Student: The target is a non-specific protein-tyrosine kinase from the Terrabacteria group, possibly just one domain of it.

Target sequence: MAKSSLITLNDPRSSASEAYRSLRTNLVFSSLENTLHTVLVTSPAPGEGKSTALANLAVTMAQSGKRTLIVDTDLRRPTQHEIWGIPQEPGLTNMIVGDVTNPPIIATEVESLSVLPTGARPPNPADLLGSARMAGLIETIKAQADFVLFDAPPIIAVTDAALLAAHLDGVLLVLRAGSTRREHAAQAKEQLDRLNIRIIGSVLLNAQVEAGMGSYYTESGQ

Starting minibinder: MDQLIIFVINDDPDDDDAVTIVLRRDDDGEERVYRVDRDGTETEVRLRDDDLDLLPILFDDDDDR

Co-folded model of the target and the binder:
């Protein structure tokens, strides 16, 4: 089901797939002084397409020849296991509580692309993600790949995303035309600013982009 | 002048265009949107007002330290 929604796999020559490749390049280029290693991907509110956008970006990173790891940290509404058709457990929560000794990372059908699913749903997701144990595990997770993309819950819904972002190199913010409310985007920005967390890129899904002044001038006078 | 780079990605079957855009804000606070081609050429474009309203929020706060 979710695999068929990954445009980078279903139609690698599409304009959308090119945009994800351009996004990859822009993120890497903007980090010239420090190598970009970890990115938290989130949205202001639920249902705005962040998990699918993350997965498509990850495909392009892996296809550039870099080891790429997706980590599903949306412990409240996990989706990456559905996107990739893999088991949800064992996963990140098993690492945090000590049920496993090695990261339970699963290779995908995309070469150099792997997924760490959430694991079992905990009673207190923010407590686990904000724990000293989680902070210590981030270094272990980073060592697994050249790019690590963290799929986080929506930034305004819960503190989970902000707790994670403080340990990472930057945030990719995903917005959806016709869905994202201005007030939610503003709240997300305020939370990230309060914690001095840098937004390193933005995606606006499903917006219409129309020709501007050139078309207008042609109609009006010539 | 401030700028933001935004990636517009459409999964709508009626509009599969995807573009890199840049939002620029001049000293007067006027905001303009440009499509950026692979060679770096910029062409002014428009977004619907509701979509454009989302983007200026993402500029860095002029606060304060």
């Amino acid at each position: 089901m979710a695999k068929s929604s990954l445009i980078t796999l279903n139609d690698p020559r599409s304009s959308a797939s090119e945009a994800y490749r351009s996004l990859r390049t822009n993120l890497v280029f903007s980090s010239l002084e420090n190598t970009l290693h970890t990115v938290l991907v989130t949205s202001p509110a639920p249902g705005e397409g962040k998990s699918t956008a993350l997965a498509n970006l990850a495909v392009t990173m892996a296809q550039s020849g870099k080891r790429t790891l997706i980590v599903d940290t949306d412990l409240r509404r996990p989706t990456q296991h559905e996107i990739w058709g893999i088991p949800q457990e064992p996963g990140l929560t098993n690492m945090i509580v000590g049920d496993v000794t090695n990261p339970p990372i699963i290779a995908t059908e995309v070469e150099s692309l792997s997924v760490l699913p959430t694991g079992a749903r905990p009673p207190n997701p923010a407590d686990l993600l904000g724990s000293a144990r989680m902070a210590g595990l981030i270094e272990t997770i980073k060592a697994q790949a050249d790019f690590v993309l963290f799929d986080a819950p929506p930034i305004i819904a819960v503190t989970d995303a902000a707790l994670l972002a403080a340990h990472l190199d930057g945030v990719l913010l995903v917005l959806r035309a016709g869905s994202t409310r201005r007030e939610h985007a503003a709240q997300a920005k305020e939370q990230l600013d309060r914690l001095n967390i840098r937004i390193i890129g933005s995606v606006l899904l499903n917006a219409q982009v129309e020709a501007g002044m050139g078309s207008y001038y042609t109609e009006s006078g010539q | 002048m401030d700028q933001l780079i935004i990636f517009v990605i459409n999964d709508d079957p009626d509009d599969d265009d995807a573009v890199t855009i840049v939002l620029r804000r001049d000293d007067d606070g006027e905001e303009r949107v440009y499509r950026v081609d692979r060679d770096g050429t910029e062409t002014e474009v428009r977004l619907r007002d509701d979509d454009l309203d989302l983007l200026p929020i993402l500029f860095d706060d002029d606060d304060d330290r």

Tutor: Every structure and binding outcome here is a prediction from a computed interface, not a measurement.

Student: The first trial is F7W/D15L. How does it fare?

Tutor: It comes out ahead in the prediction. In the binder's first strand, Trp7 keeps what Phe7 has: contact with the target's Ser22, Leu23 and Asn26, and backbone hydrogen bonds to Ser202 and Leu204. It also adds a hydrogen bond to Ser22, plausibly through the ring NH that phenylalanine lacks. In a binder loop, Leu15 reaches the target's Asn206, where Asp15 has no lasting contact. Either replacement could be responsible, and both enter the working design.

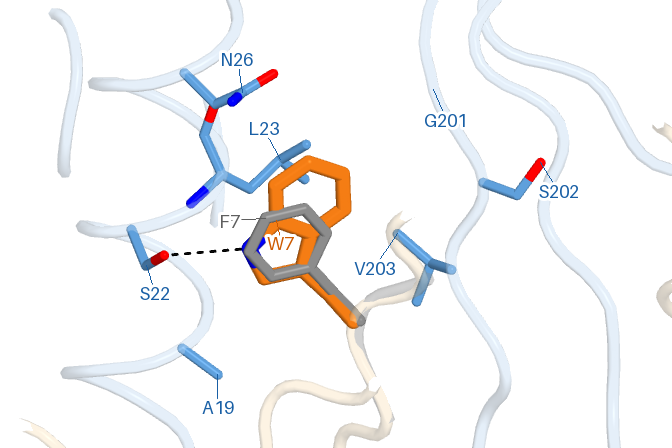
F7W, with the old side chain in gray, the new one in orange and target residues, including Ser22, Leu23 and Asn26, in blue. Dashes in these pictures mark polar contacts in a single prediction; the text counts only contacts that most of the models share.

Student: What does D51E do?

Tutor: The modelled interaction gets weaker. Asp51, in the binder's helix, rests against the target's Ala177 and hydrogen-bonds to the backbone of Gly178. Glutamate still touches Ala177, but extends to Ala207 and bonds to the backbone of Gln208 instead. The charge is unchanged, which suggests that the shorter reach matters. Asp51 stays.

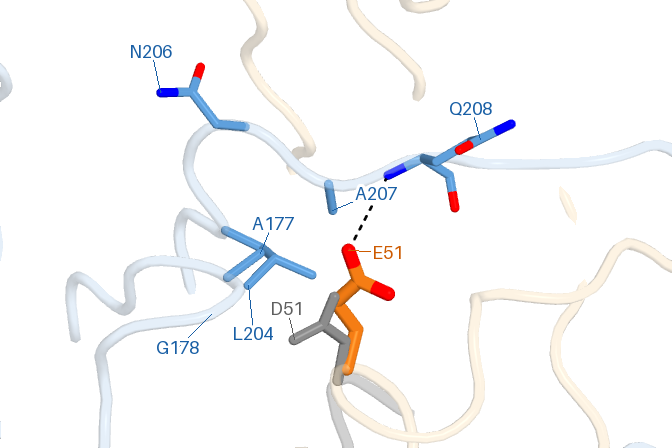
D51E near the target's Ala177, Gly178, Ala207 and Gln208.

Student: And D49G, in the same helix?

Tutor: That falls behind the working design in the prediction. The binder's Asp49 lies against the target's Tyr216, and glycine has no side chain to maintain the contact. Glycine also tends to loosen helices, which may add to the cost.

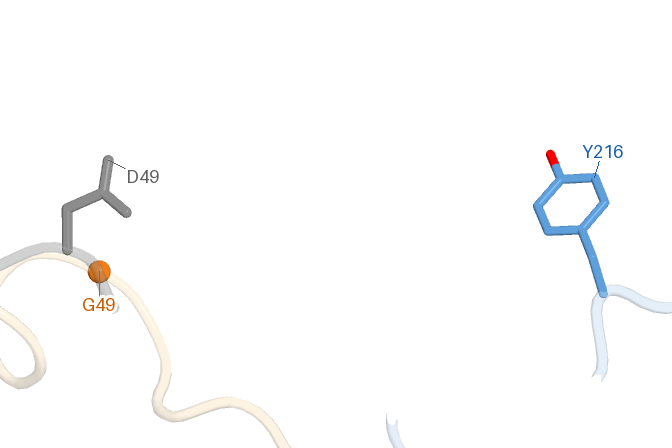
D49G and the target's Tyr216.

Student: What happens with I6V/V8Y?

Tutor: The prediction puts it far behind. Both positions are in the binder's first strand, where Ile6 grazes the target's Ser202 and Leu204, and Val8 fits against Leu204, Ala207 and Val209. The variant cannot be placed reliably on the target, so there are no new contacts to interpret. A bulky tyrosine might crowd the pairing of binder and target strands, but its effect cannot be separated from that of shortening residue 6.

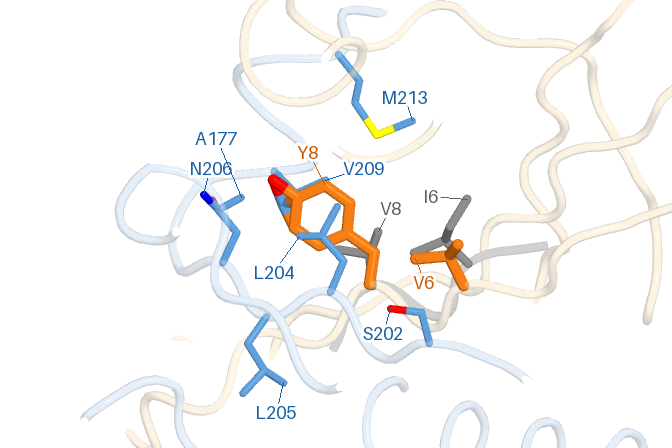
I6V/V8Y, with target residues including Ser202, Leu204 and Val209.

Student: How about reversing a charge with E44R?

Tutor: This gives a weaker modelled interaction. Glu44, in the binder's fourth strand, makes a backbone hydrogen bond with the target's Gly212, and arginine makes the same one. No contact is lost, so the contacts leave this result unexplained.

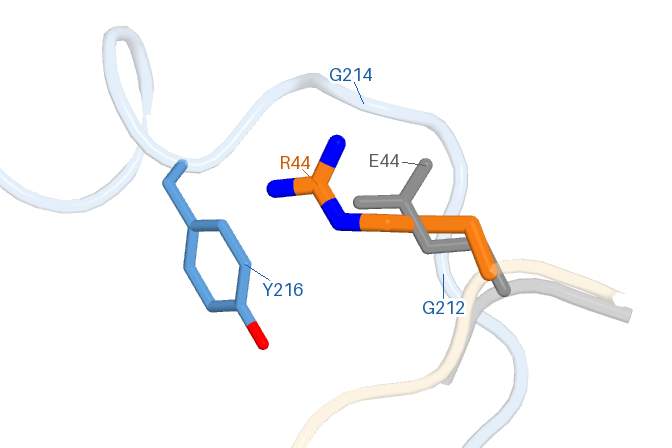
E44R with the target's Gly212, Gly214 and Tyr216.

Student: Where does L54W/F59H land?

Tutor: Behind, in the prediction. Leu54 on the binder's helix nestles against the target's Leu175, Thr180 and Arg182; tryptophan keeps all three and adds Ala185. Binder loop residue 59 only skims the target's Lys189, whether phenylalanine or histidine. Elsewhere, hydrogen bonds from the binder's Asp11 and Asp51 to the target's Asn206 and Gly178 disappear. The large ring may nudge the binder out of position, though neither replacement is tested alone.

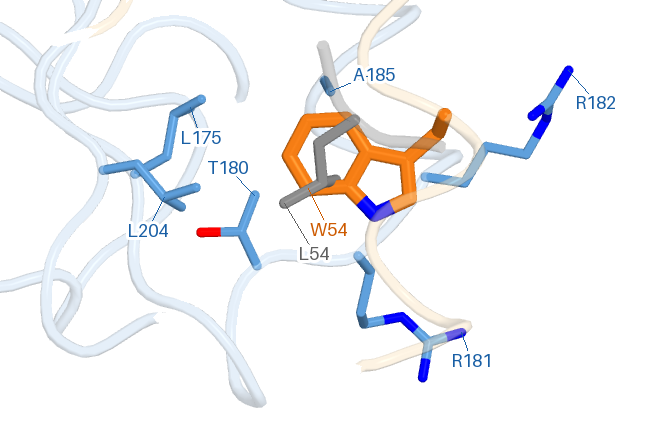
L54W among target residues including Leu175, Thr180, Arg182 and Ala185.

Student: What about L54N by itself?

Tutor: The modelled interaction weakens. The binder's Asn54 touches the target's Thr180 and hydrogen-bonds to its backbone, but gives up leucine's contacts with Leu175 and Arg182. The bond from the binder's Asp51 to the target's Gly178 goes too. A new polar bond apparently does not repay the lost hydrophobic contact, and the working design keeps Leu54.

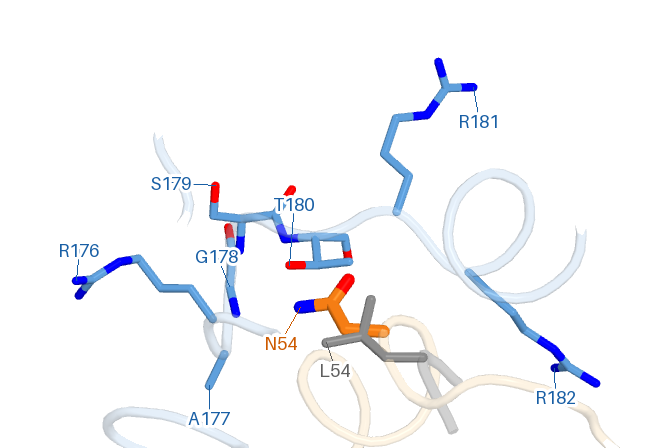
L54N near the target's Thr180 and Arg182, with the old binder laid onto the new pose.

Student: What if two earlier replacements are combined, as E44R/D49G?

Tutor: The pair comes out behind in the prediction, as each does alone. The binder's Arg44 retains the backbone bond to the target's Gly212, while Gly49 again loses the target's Tyr216. Neither replacement rescues the other.

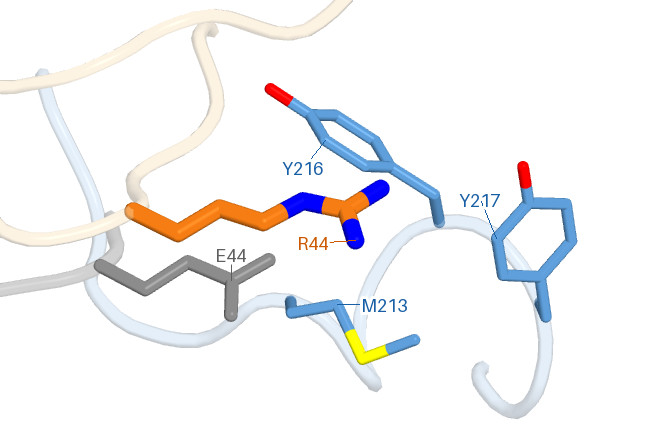
E44R in the double variant, with the target's Met213, Tyr216 and Tyr217.

Student: How does D51F do?

Tutor: Its modelled interaction is much weaker. The binder's Phe51 finds hydrophobic partners in the target's Leu175 and Leu204, but leaves Ala177 and cannot make aspartate's side-chain hydrogen bond to Gly178. Pairing nonpolar groups looks attractive, yet here it seems to cost a more useful polar anchor.

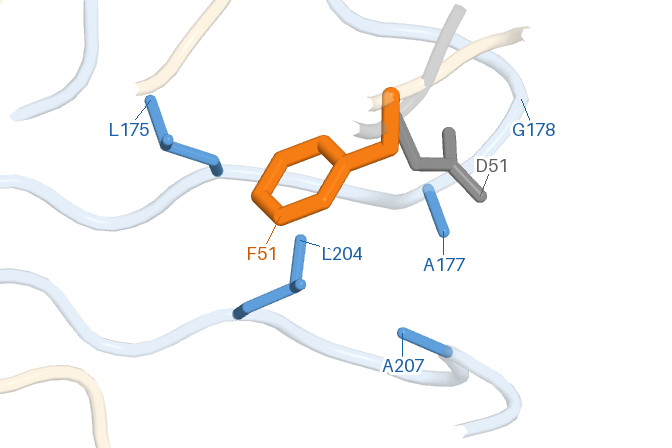
D51F with target residues including Leu175, Ala177, Gly178 and Leu204.

Student: And V19F?

Tutor: It trails the working design in the prediction. Val19, in the binder's second strand, touches the target's Val209, and the larger phenylalanine finds no additional partner. Meanwhile the binder's Arg46 loses its close fit against the target's Gly212. The extra bulk may disturb that stretch of the target, although the same loss appears with several unrelated replacements.

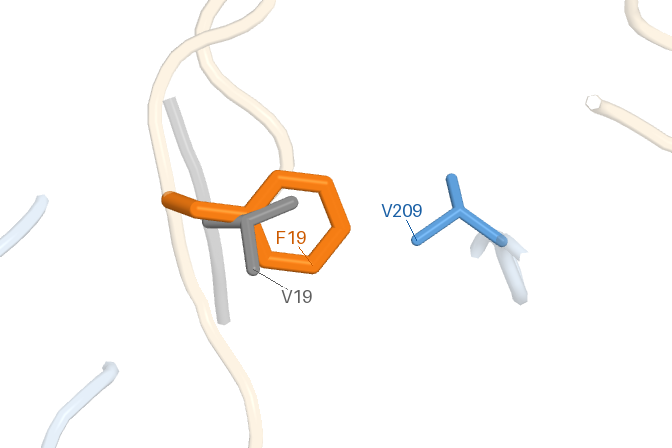
V19F beside the target's Val209.

Student: What does A18V give, one position earlier?

Tutor: A stronger modelled interaction. Ala18, in a binder loop, touches the target's Ser15 and Ala16, with a backbone hydrogen bond to Ser15. Valine trades these for a hydrophobic contact with the target's Val209, which the binder's Val19 lets go. The binder's Ile6, Ile9 and Asp11 also pick up the target's Val203, Leu205 and Ile7, respectively, so the gain may come from a wider resettling. Val18 joins the working design.

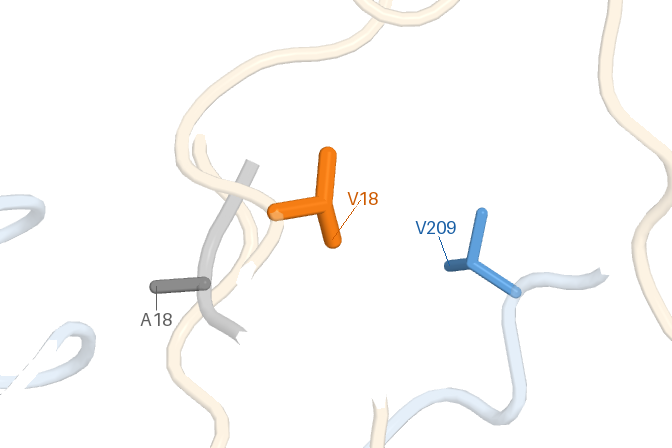
A18V and the target's Val209, with the old binder laid onto the new pose.

Student: How does E44L compare with that design?

Tutor: The prediction places it behind. The binder's Leu44 preserves the backbone bond to the target's Gly212 and also leans against that residue. However, the newly gained contacts with the target's Val203, Leu205 and Ile7 all vanish. Their loss may outweigh the local addition.

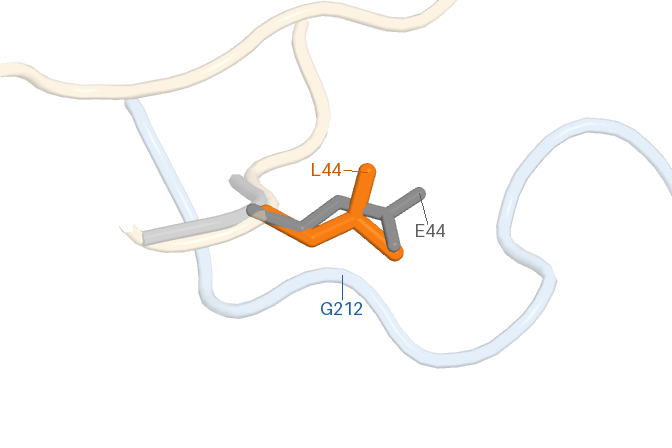
E44L beside the target's Gly212.

Student: And E44P?

Tutor: Here the modelled interaction becomes weaker. The backbone bond to the target's Gly212 survives, presumably through the carbonyl, since proline has no backbone NH. Farther away, the binder's Ile6 loses the target's Val203 and Leu204, and Trp7 loses its hydrogen bond to the target's Ser22. Arginine, leucine and proline all keep the local bond and all remove a negative charge, so that charge may matter, though no contact shows how. Glu44 remains.

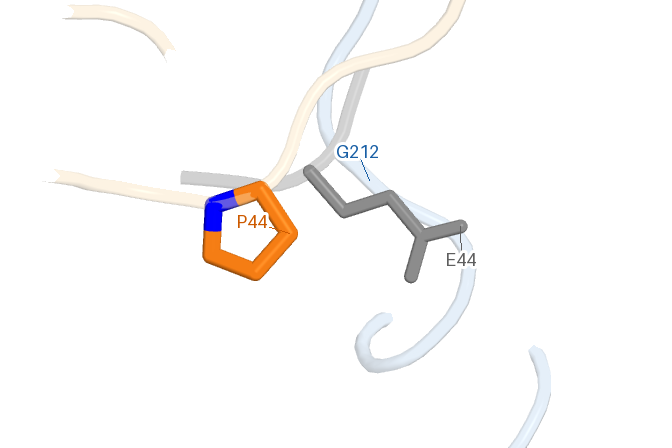
E44P beside the target's Gly212.

Student: What is the outcome for D51Q?

Tutor: It comes out far behind in the prediction. Like glutamate, the binder's Gln51 touches the target's Ala177 and Ala207 and bonds to the backbone of Gln208 in place of Gly178. The bond between the binder's Trp7 and the target's Ser22 also goes. All three replacements of Asp51 forfeit the Gly178 bond, and the two uncharged ones suffer most, suggesting that both length and charge count.

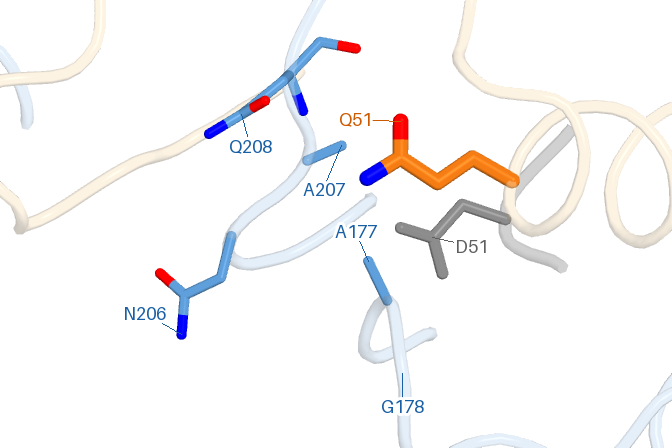
D51Q near the target's Ala177, Gly178, Ala207 and Gln208.

Student: What about V45N?

Tutor: The modelled interaction gets much weaker. Val45, in the binder's fourth strand, sits snugly against the target's Val209 and Glu210, whereas asparagine only brushes the stretch from Val209 to Gly212. Valine is nonpolar and branched close to the backbone, which suits both a strand and a partner like Val209. Asparagine probably serves less well in both roles.

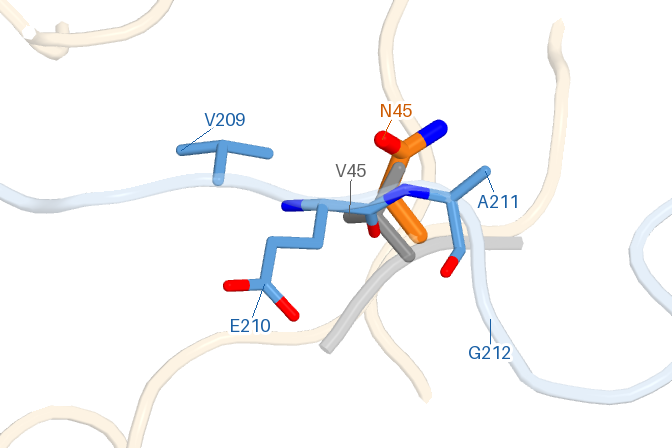
V45N along the target's Val209, Glu210, Ala211 and Gly212.

Student: How does L58K fare?

Tutor: It ends up far behind in the prediction. Leu58, in the binder's helix, makes only glancing contact with the target's Leu173, Leu175, Lys189 and Ser202. Lysine abandons all but Lys189 and settles against it, bringing two positive charges together. Repulsion and the loss of nonpolar cover are plausible causes, so even a lightly touching residue can matter.

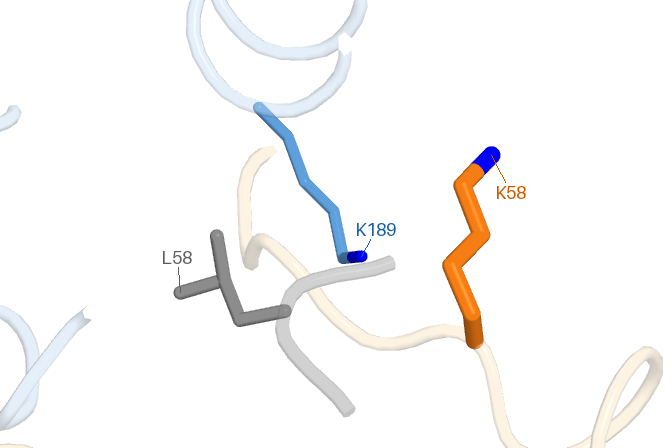
L58K and the target's Lys189, with the old binder laid onto the new pose.

Student: What does V18S do?

Tutor: It strengthens the modelled interaction. The binder's Ser18 leaves the target's Val209 and returns to Ser15, restoring alanine's backbone hydrogen bond and adding a bond to the backbone of Ala16, which suits a small hydroxyl. The binder's Val8 and Val19 now cover the target's Val209, though some contacts of Ile6 and Ile9 are lost. Valine and serine thus both seem to improve on alanine, by different routes. Ser18 is carried forward.

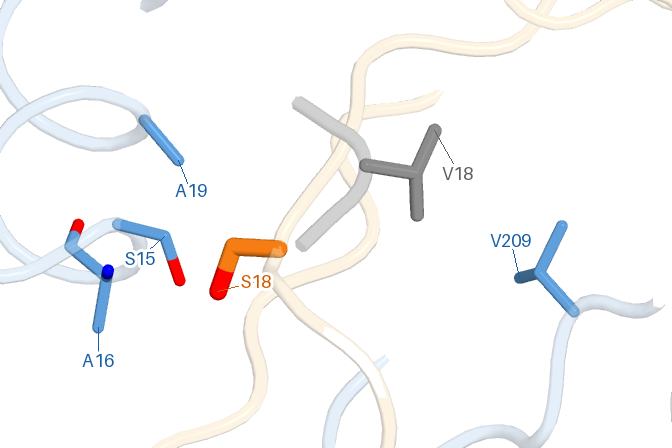
V18S with the target's Ser15, Ala16, Ala19 and Val209.

Student: Which design is best overall?

Tutor: The one carrying F7W/D15L/A18S relative to the start. It comes out far ahead of the starting design in the prediction, and its interface is modelled with confidence.

Final sequence: MDQLIIWVINDDPDLDDSVTIVLRRDDDGEERVYRVDRDGTETEVRLRDDDLDLLPILFDDDDDR

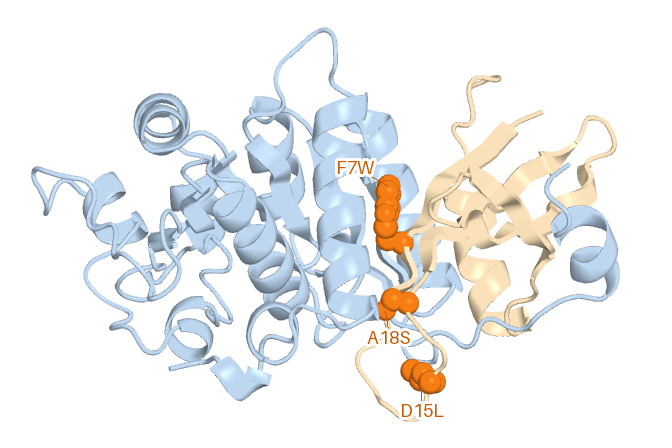
The whole final complex, with the target in pale blue, the binder in pale orange and side chains that differ from the start as orange spheres.

Student: So what does this target want from a binder?

Tutor: The predictions favor a strand whose backbone pairs with the target's Ser202, Leu204 and Asn206 through binder positions 7 and 9. Its side chains are hydrophobic: Trp7 against the target's Ser22, Leu23 and Asn26, Val8 against Leu204 and Val209, and Ile9 against Ala16, Ala19, Tyr20 and Val203. Trp7 is supported only together with Leu15, and Ile9 is never varied.

A second backbone pairing joins binder positions 44 and 46 to the target's Gly212 and Glu210. Around it, the predictions prefer Glu44, with compact valines at 19 and 45 against the target's Val209. At binder position 18, serine does best, bonding to the target's Ser15 and Ala16. On the binder's helix, they favor a short acidic Asp51 for the target's Gly178, leucines at 54 and 58, and keeping Asp49.

They disfavor longer or uncharged side chains at 51, asparagine at 45 or 54, lysine at 58, glycine at 49, phenylalanine at 19, and arginine, leucine or proline at 44. Large rings at 8 and 54 also look risky, though each is seen only alongside another replacement.